# Nanobody substitutions at a helix-and-loop site on PuuR

A leucine on a helix offered a greasy foothold in an otherwise largely polar site on PuuR, an HTH-type transcriptional regulator from Planctomycetaceae. The binder was a nanobody, numbered here sequentially along its chain. All structures and binding outcomes below were computed, and none came from an assay.

Target: MTTIEEKFGKIVRQLREQQGHSQEGFASLAGVHRTYMSSIERGKVQVSIHVAQKLADALGMPLSKVFAQLEKLP

Starting nanobody: QVQLQESGGGLVQAGGSLRLSCAASGSVFNINYFGWYRQAPGKQRELVAVILGTRTYLADSVKGRFTISRDNAKNTVYLQMDSLRPEDTAVYYCNARQRSPDAESYWGQGTQVTVSS

Computed backbone of the complex, before any changes:
Amino acid sequence: MTTIEEKFGKIVRQLREQQGHSQEGFASLAGVHRTYMSSIERGKVQVSIHVAQKLADALGMPLSKVFAQLEKLP
Amino acid sequence: QVQLQESGGGLVQAGGSLRLSCAASGSVFNINYFGWYRQAPGKQRELVAVILGTRTYLADSVKGRFTISRDNAKNTVYLQMDSLRPEDTAVYYCNARQRSPDAESYWGQGTQVTVSS
């Protein structure tokens, strides 16, 4: 069964790629280390609300819209 | 309520430079995100650069050639475009987002950049 961490990581990766960000460039923009960014996208870590907000800020999206897209995943 | 006014577009020869400006007016006190996007005819709009607070991002296709900067006193963001190539030809759009819980997104009308070979 897909975990919430896996769904969140998948949505962040999809939005980042749709916007044309490289993973390393996006991590730098969000203020997170590139290896942590990789772990987030692969669903290997639990992220705090603070980190989720930083990622949404870097996507230029409200955090609520990010979660709305996550909730559409099977 | 935020209005964005782009300027600085035009026709330039390959290898030349242009500086785009995006002046934000209205309720600008909590803007923390500025982005530059571009759209060439028949193509999808693509991200070119972002400034978020003091952090910046540049797309791989423009790294080393473009620079994004912000003047907080003027609520103006700049895109310095050097070593321009014909493939940089597009309408360039400024995007801004307020920090607020609903994080409203605002777009300018766009400015044309045309790079001749």
């Amino acid at each position: 069964m897909t975990t919430i961490e896996e769904k969140f990581g998948k949505i962040v990766r999809q939005l980042r790629e749709q916007q044309g960000h490289s993973q390393e460039g996006f991590a730098s923009l969000a203020g997170v280390h590139r290896t942590y960014m990789s772990s987030i996208e692969r669903g290997k870590v639990q992220v705090s609300i603070h980190v989720a907000q930083k990622l949404a800020d870097a996507l230029g999206m409200p955090l609520s819209k990010v979660f709305a897209q996550l909730e559409k995943l099977p | 309520q935020v209005q964005l006014q782009e300027s600085g577009g035009g026709l330039v020869q390959a290898g030349g430079s242009l500086r785009l400006s995006c002046a934000a007016s209205g309720s600008v006190f909590n803007i923390n995100y500025f982005g530059w996007y571009r759209q060439a005819p028949g193509k999808q709009r693509e991200l070119v650069a972002v400034i978020l607070g003091t952090r910046t991002y540049l797309a791989d296709s423009v790294k080393g050639r473009f620079t994004i900067s912000r003047d907080n006193a003027k609520n103006t963001v700049y895109l310095q475009m050097d070593s321009l190539r014909p493939e940089d030809t597009a309408v360039y759009y400024c995007n801004a987002r307020q920090r607020s819980p609903d994080a409203e997104s605002y777009w300018g009308q766009g400015t044309q950049v045309t790079v001749s070979s």

That leucine, target L29, was covered by the binder's CDR2 residues V50, L52, R55 and Y57. Binder Y33 and R97 met the target loop at G60. Each candidate was built on and compared with the working design, the best so far.

## 1. L52Y/R55Y

L52Y/R55Y was predicted to destabilize the complex severely. Binder L52 had rested on target L29, D57 and A58, and binder R55 on target L29 and G31. With tyrosines at both positions no reliable pose emerged, perhaps because the rings were too bulky.

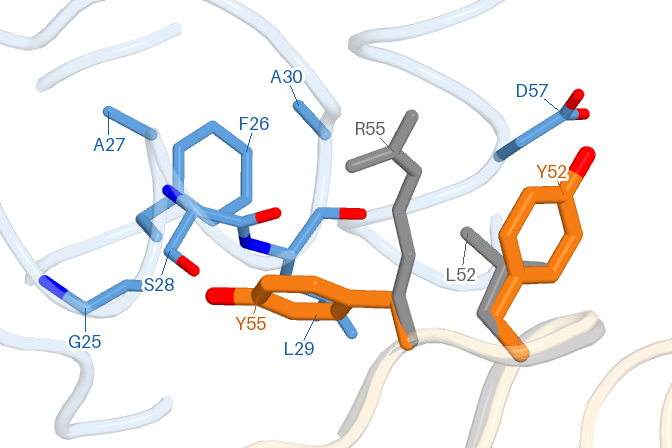
L52Y/R55Y laid onto the earlier pose near target L29 and D57, with old side chains gray, new ones orange and target residues blue. The close-ups each come from a single predicted structure, whose polar contacts are dashed; some don't hold up in repeat predictions, and the text doesn't count them.

## 2. L52F/R55V

With L52F/R55V, predicted affinity decreased sharply. The binding mode was again uncertain. Both new CDR2 side chains were hydrophobic, so greasiness alone apparently could not replace the original fit around target L29.

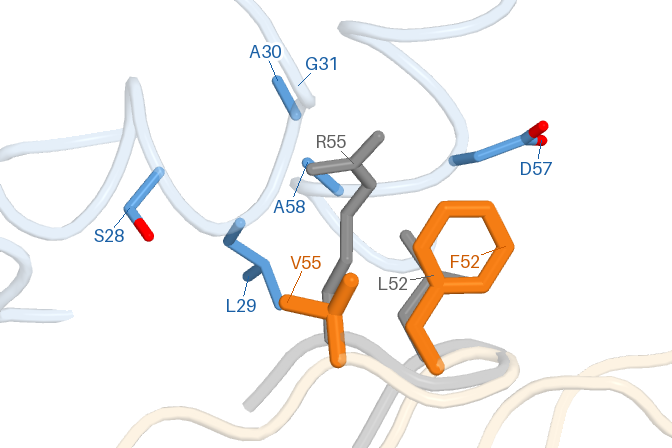
L52F/R55V beside target L29, G31, D57 and A58.

## 3. Y33R/L52E

The calculation strongly disfavored Y33R/L52E. No convincing pose replaced the packing of binder Y33 on target G60 or binder L52 on target L29. Glutamate at 52 may have been repelled by target D57, although its effect was not isolated.

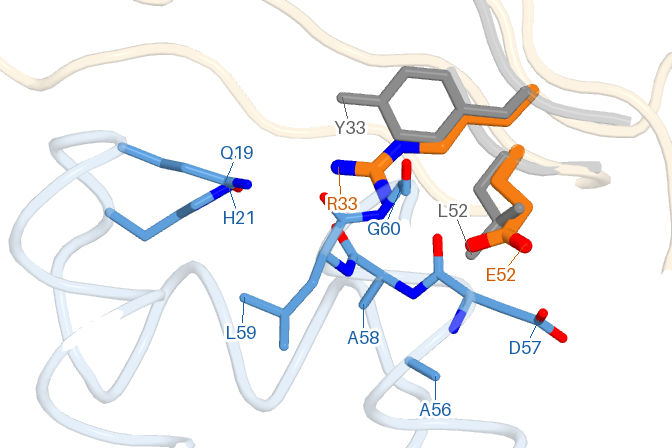
Y33R/L52E laid onto the earlier pose near target H21, D57 and G60.

## 4. Y57E/R99P

Y57E/R99P was predicted to stabilize the complex greatly, and became the working design. Binder Y57 had hydrogen-bonded to the backbone of target G20 and S22. Glutamate instead bonded to target H21, a natural partner for a carboxylate, while still packing on H21, G25 and L29.

In CDR3, R99 had lacked a steady contact and proline only grazed target P62, but binder R97 gained hydrogen bonds to target Q19 and the L59 backbone. Proline may have steadied the loop, so either substitution could have contributed.

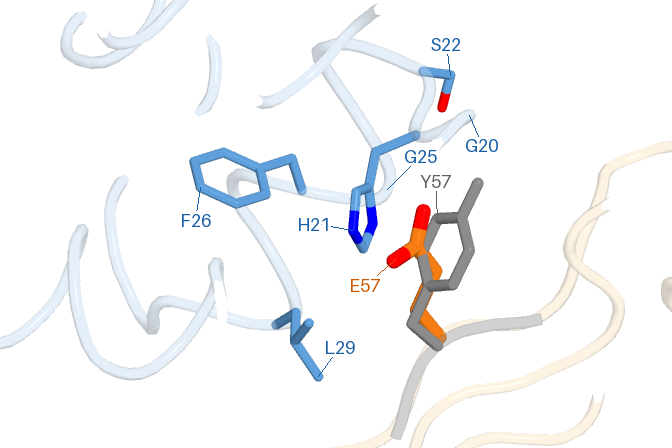
Y57E beside target G20, H21, S22 and L29.

## 5. Y33R/E104L

Y33R/E104L was expected to be a much weaker binder. The CDR1 arginine kept the tyrosine's contact with target G60 and added hydrogen bonds to the target D57 and A58 backbone, while position 104 made no steady contact either way. The pose shifted, however. Despite new contacts elsewhere, the bonds that binder E57 and R97 had just gained were lost, a plausible reason for the decline.

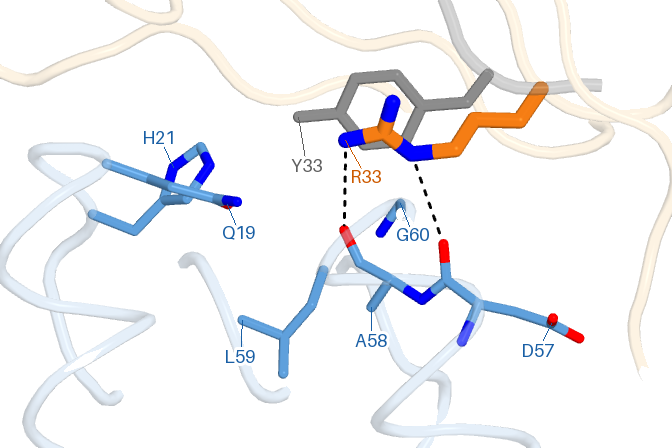
Y33R beside target D57, A58 and G60.

## 6. L52F/T56M

Predicted affinity decreased steeply for L52F/T56M. Phenylalanine still met target L29 and D57 but missed A58, and binder R97 lost its bond to target Q19. Methionine, like threonine, only brushed target S28 and L29, which suggested that the ring's fit was the greater problem.

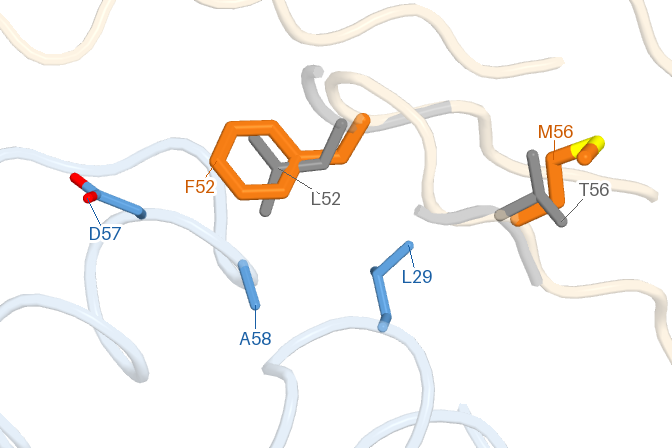
L52F/T56M beside target L29, D57 and A58.

## 7. D102E/E104L

D102E/E104L left predicted affinity essentially unchanged and was not retained. Either acid at CDR3 position 102 only skimmed target K65, and position 104 still lacked a steady partner. Binder A103 gained packing on K65, while binder R55 came near the like-charged target K54.

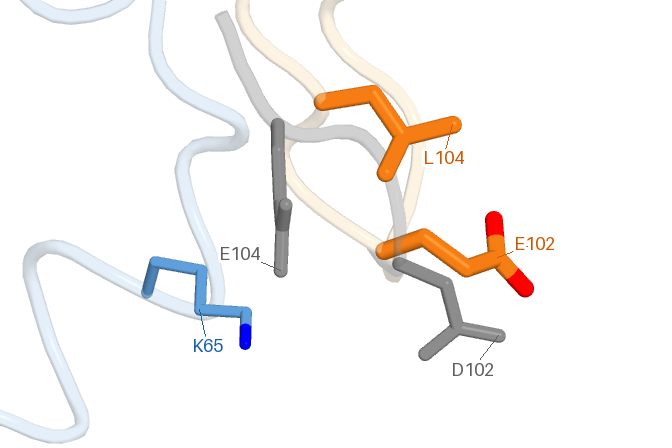
D102E/E104L beside target K65.

## 8. Y33D/R55Q

Y33D/R55Q was heavily disfavored by the calculation. The binder gave up its ring against target G60 and its long side chain across target L29 and G31, and found no dependable pose. Aspartate may also have been unwelcome near the target's backbone carbonyls.

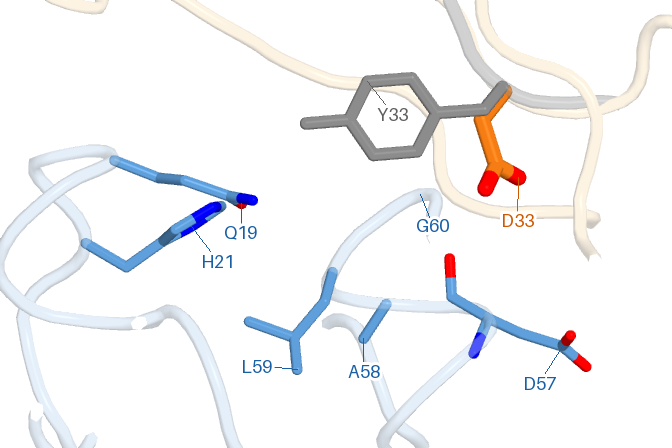
Y33D laid onto the earlier pose near target D57, A58 and G60.

## 9. N32R/Y33R

N32R/Y33R was expected to be a stronger binder and took over as the working design. In CDR1, N32 had made no steady contact, whereas arginine formed a salt bridge with target D57. Binder R33 moved from the tyrosine's place on target G60 to pack on L59 and hydrogen-bond to Q19, H21 and the A58 backbone. Binder R97 gave up its bond to Q19.

Since Y33R had also appeared in disfavored candidates, its value seemed to depend on the accompanying residues.

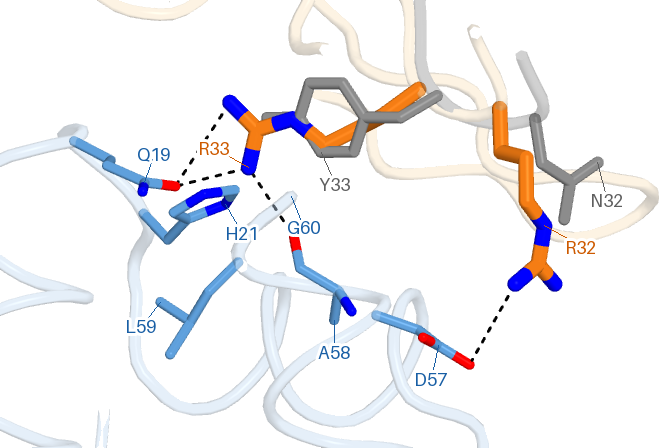
N32R/Y33R beside target Q19, H21, D57 and A58.

## 10. R32E/P99F

A large destabilization of the complex was predicted for R32E/P99F. Reversing the charge at binder position 32 removed the salt bridge to target D57. Phenylalanine packed on D57, where proline had grazed target G60 and P62, but could not complement its charge. Binder framework residue Y37 also lost a hydrogen bond to the target Q19 backbone.

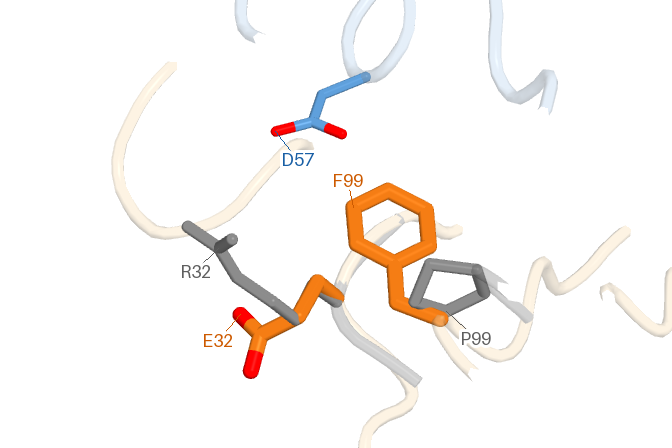
R32E/P99F near target D57, with the old binder laid onto the new pose.

## 11. R33Y/E57Y

Restoring both tyrosines with R33Y/E57Y decreased predicted affinity considerably. They resumed their original contacts, Y33 with target G60 and Y57 with the target G20 and S22 backbone, but neither bonded to target H21. Binder Y37 and L47 also lost contacts with target Q19 and G20, respectively. This region appeared to prefer the charged pair.

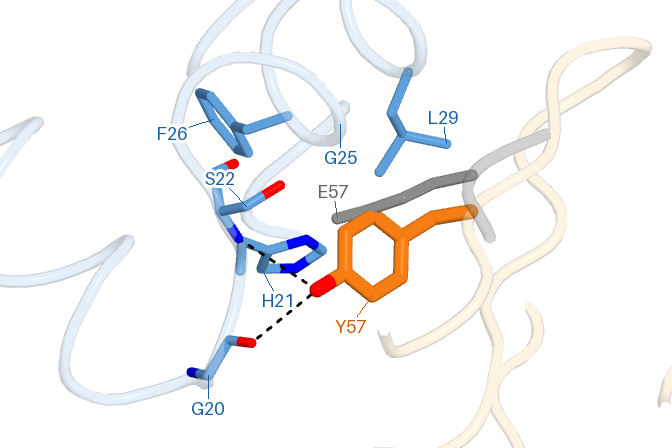
E57Y beside target G20, H21, S22 and L29.

## 12. L52V/R55I

L52V/R55I was expected to be a far weaker binder. No trustworthy pose was found. These shorter, β-branched CDR2 residues may have lacked the reach of leucine toward target A58 and of arginine toward target G31.

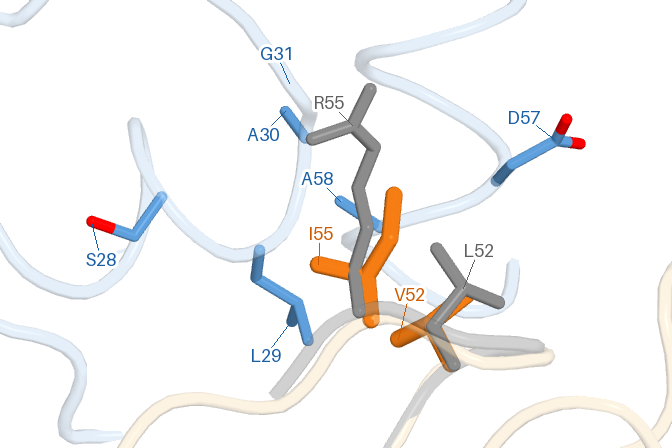
L52V/R55I laid onto the earlier pose near target L29, G31 and A58.

## 13. T56Y/Q98N

The calculation was about neutral on T56Y/Q98N, so the working design stayed. Before and after, binder position 56 only brushed target S28 and L29, and position 98 target G60. Such peripheral positions seemed to leave room for variation.

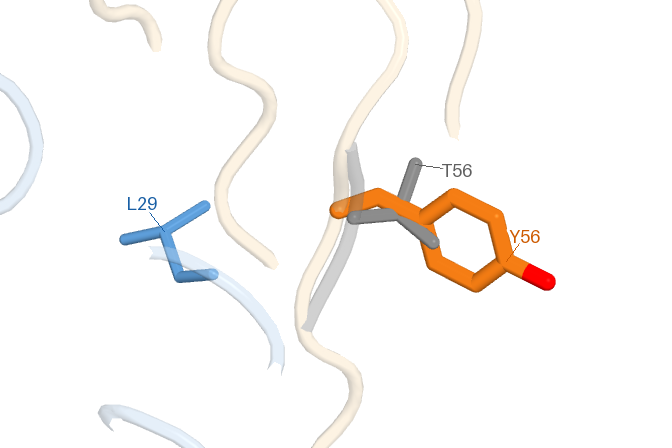
T56Y beside target L29.

## 14. R32D/R55H

R32D/R55H was predicted to destabilize the complex substantially. The pose became uncertain. Aspartate could not replace the CDR1 salt bridge to target D57, and histidine may have been too short to span target L29 and G31.

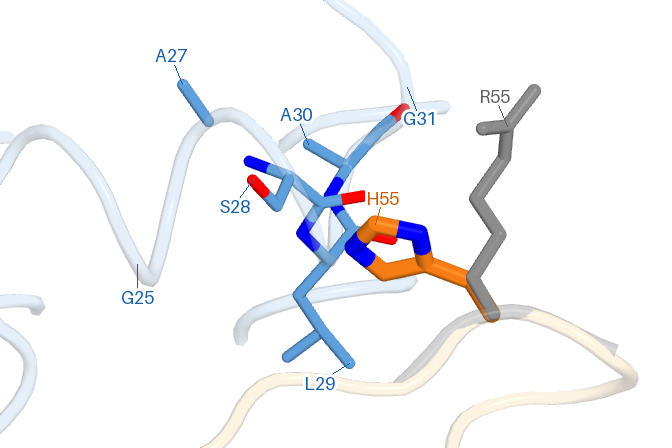
R55H laid onto the earlier pose near target S28, L29 and G31.

## 15. R97L/S100A

Predicted affinity decreased markedly with R97L/S100A. In CDR3, R97 had packed on target Q19 and G60, whereas leucine lay against D57, G60, M61 and P62. Alanine lost serine's light touch on P62. Binder R33 turned toward target D57 and A58, releasing Q19 and H21, and binder Y37 also let go of Q19. The added packing apparently could not repay those polar losses.

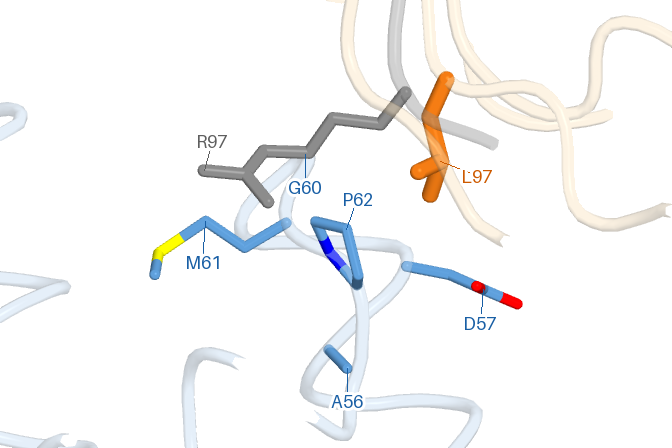
R97L near target D57, G60, M61 and P62, with the old binder laid onto the new pose.

## 16. V50T/L52I

V50T/L52I was strongly disfavored by the calculation. Threonine kept valine's contact with target L29 and added H21, while isoleucine kept L29 and D57 but missed A58. New contacts from binder R55 to target A30 and from binder T56 to target S28 did not compensate. A hydroxyl beside the target leucine, altered branching at 52, or both may have been costly.

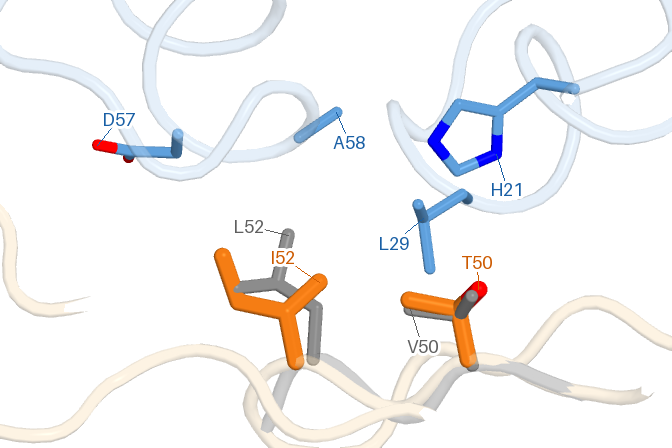
V50T/L52I beside target H21, L29, D57 and A58.

## 17. F34M/G53D

F34M/G53D increased predicted affinity and became the working design. Neither CDR1 position 34 nor CDR2 position 53 steadily touched the target, before or after. Elsewhere, binder R32 gained packing on target D57, R97 a hydrogen bond to the target G60 backbone, and P99 packing on target M61. The loops may have settled differently, but the contacts did not reveal how.

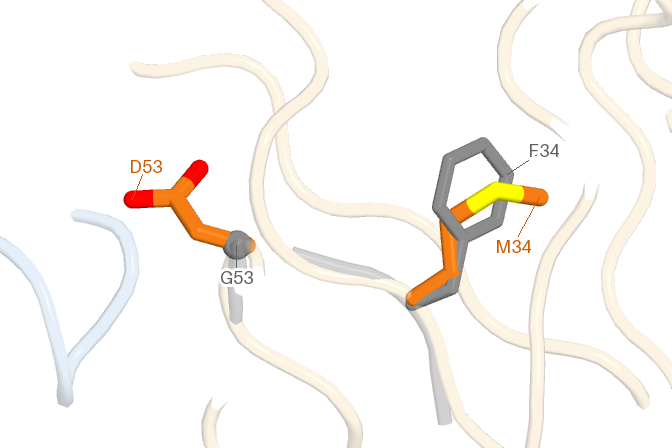
F34M/G53D, with no target residue close enough to be drawn.

## 18. R55Y/P99M

R55Y/P99M was expected to be a much weaker binder. No credible pose remained once binder R55 was removed from target L29 and G31, and binder P99 from target M61 and P62. A bulky ring in CDR2 or a looser CDR3 could have been responsible.

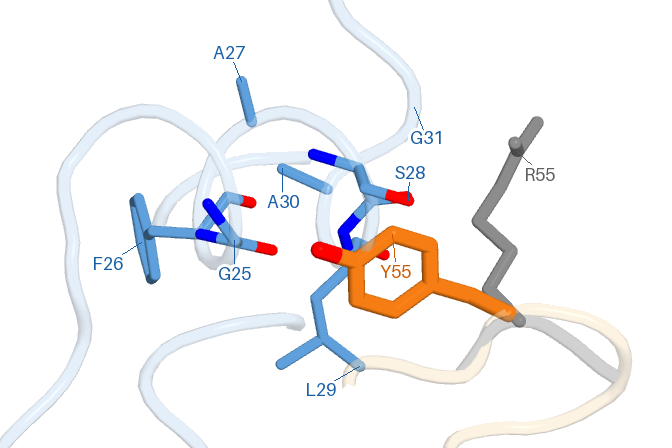
R55Y laid onto the earlier pose near target S28, L29 and G31.

## What the predictions favored

The best design was candidate 17, carrying N32R/Y33R/F34M/G53D/Y57E/R99P. It had a confidently modelled interface and was expected to be a far stronger binder than the start.

Final nanobody: QVQLQESGGGLVQAGGSLRLSCAASGSVFNIRRMGWYRQAPGKQRELVAVILDTRTELADSVKGRFTISRDNAKNTVYLQMDSLRPEDTAVYYCNARQPSPDAESYWGQGTQVTVSS

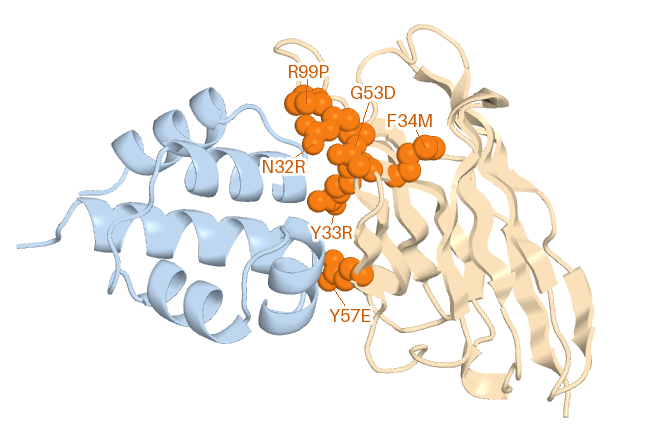
The final complex, with the target pale blue, the binder pale orange and side chains that differ from the start as orange spheres.

Around target L29, the predictions favored the original binder V50, L52 and R55: a small hydrophobe, a leucine reaching target A58, and a long side chain extending to target G31. Every candidate altering 52 or 55 was strongly disfavored, and none altering 55 had a reliable pose, although each carried another substitution.

The surrounding surface favored charged partners: binder R32 for target D57, R33 for target Q19, H21 and nearby backbone carbonyls, and the E57 carboxylate for H21. Binder R97 bonded to the target L59 and G60 backbone, with compact P99 against M61 and P62. Framework Y37 and L47 supported the target Q19–H21 edge. Binder E104 finally paired with target K65, although an earlier candidate had replaced it at no evident cost.

The calculation favored keeping M34 and D53 together and tolerated variation at binder positions 56, 98 and 102. It argued against acids at 32, aromatic or β-branched residues at 52 and 55, and trading the polar network around target Q19 and H21 for extra hydrophobic packing.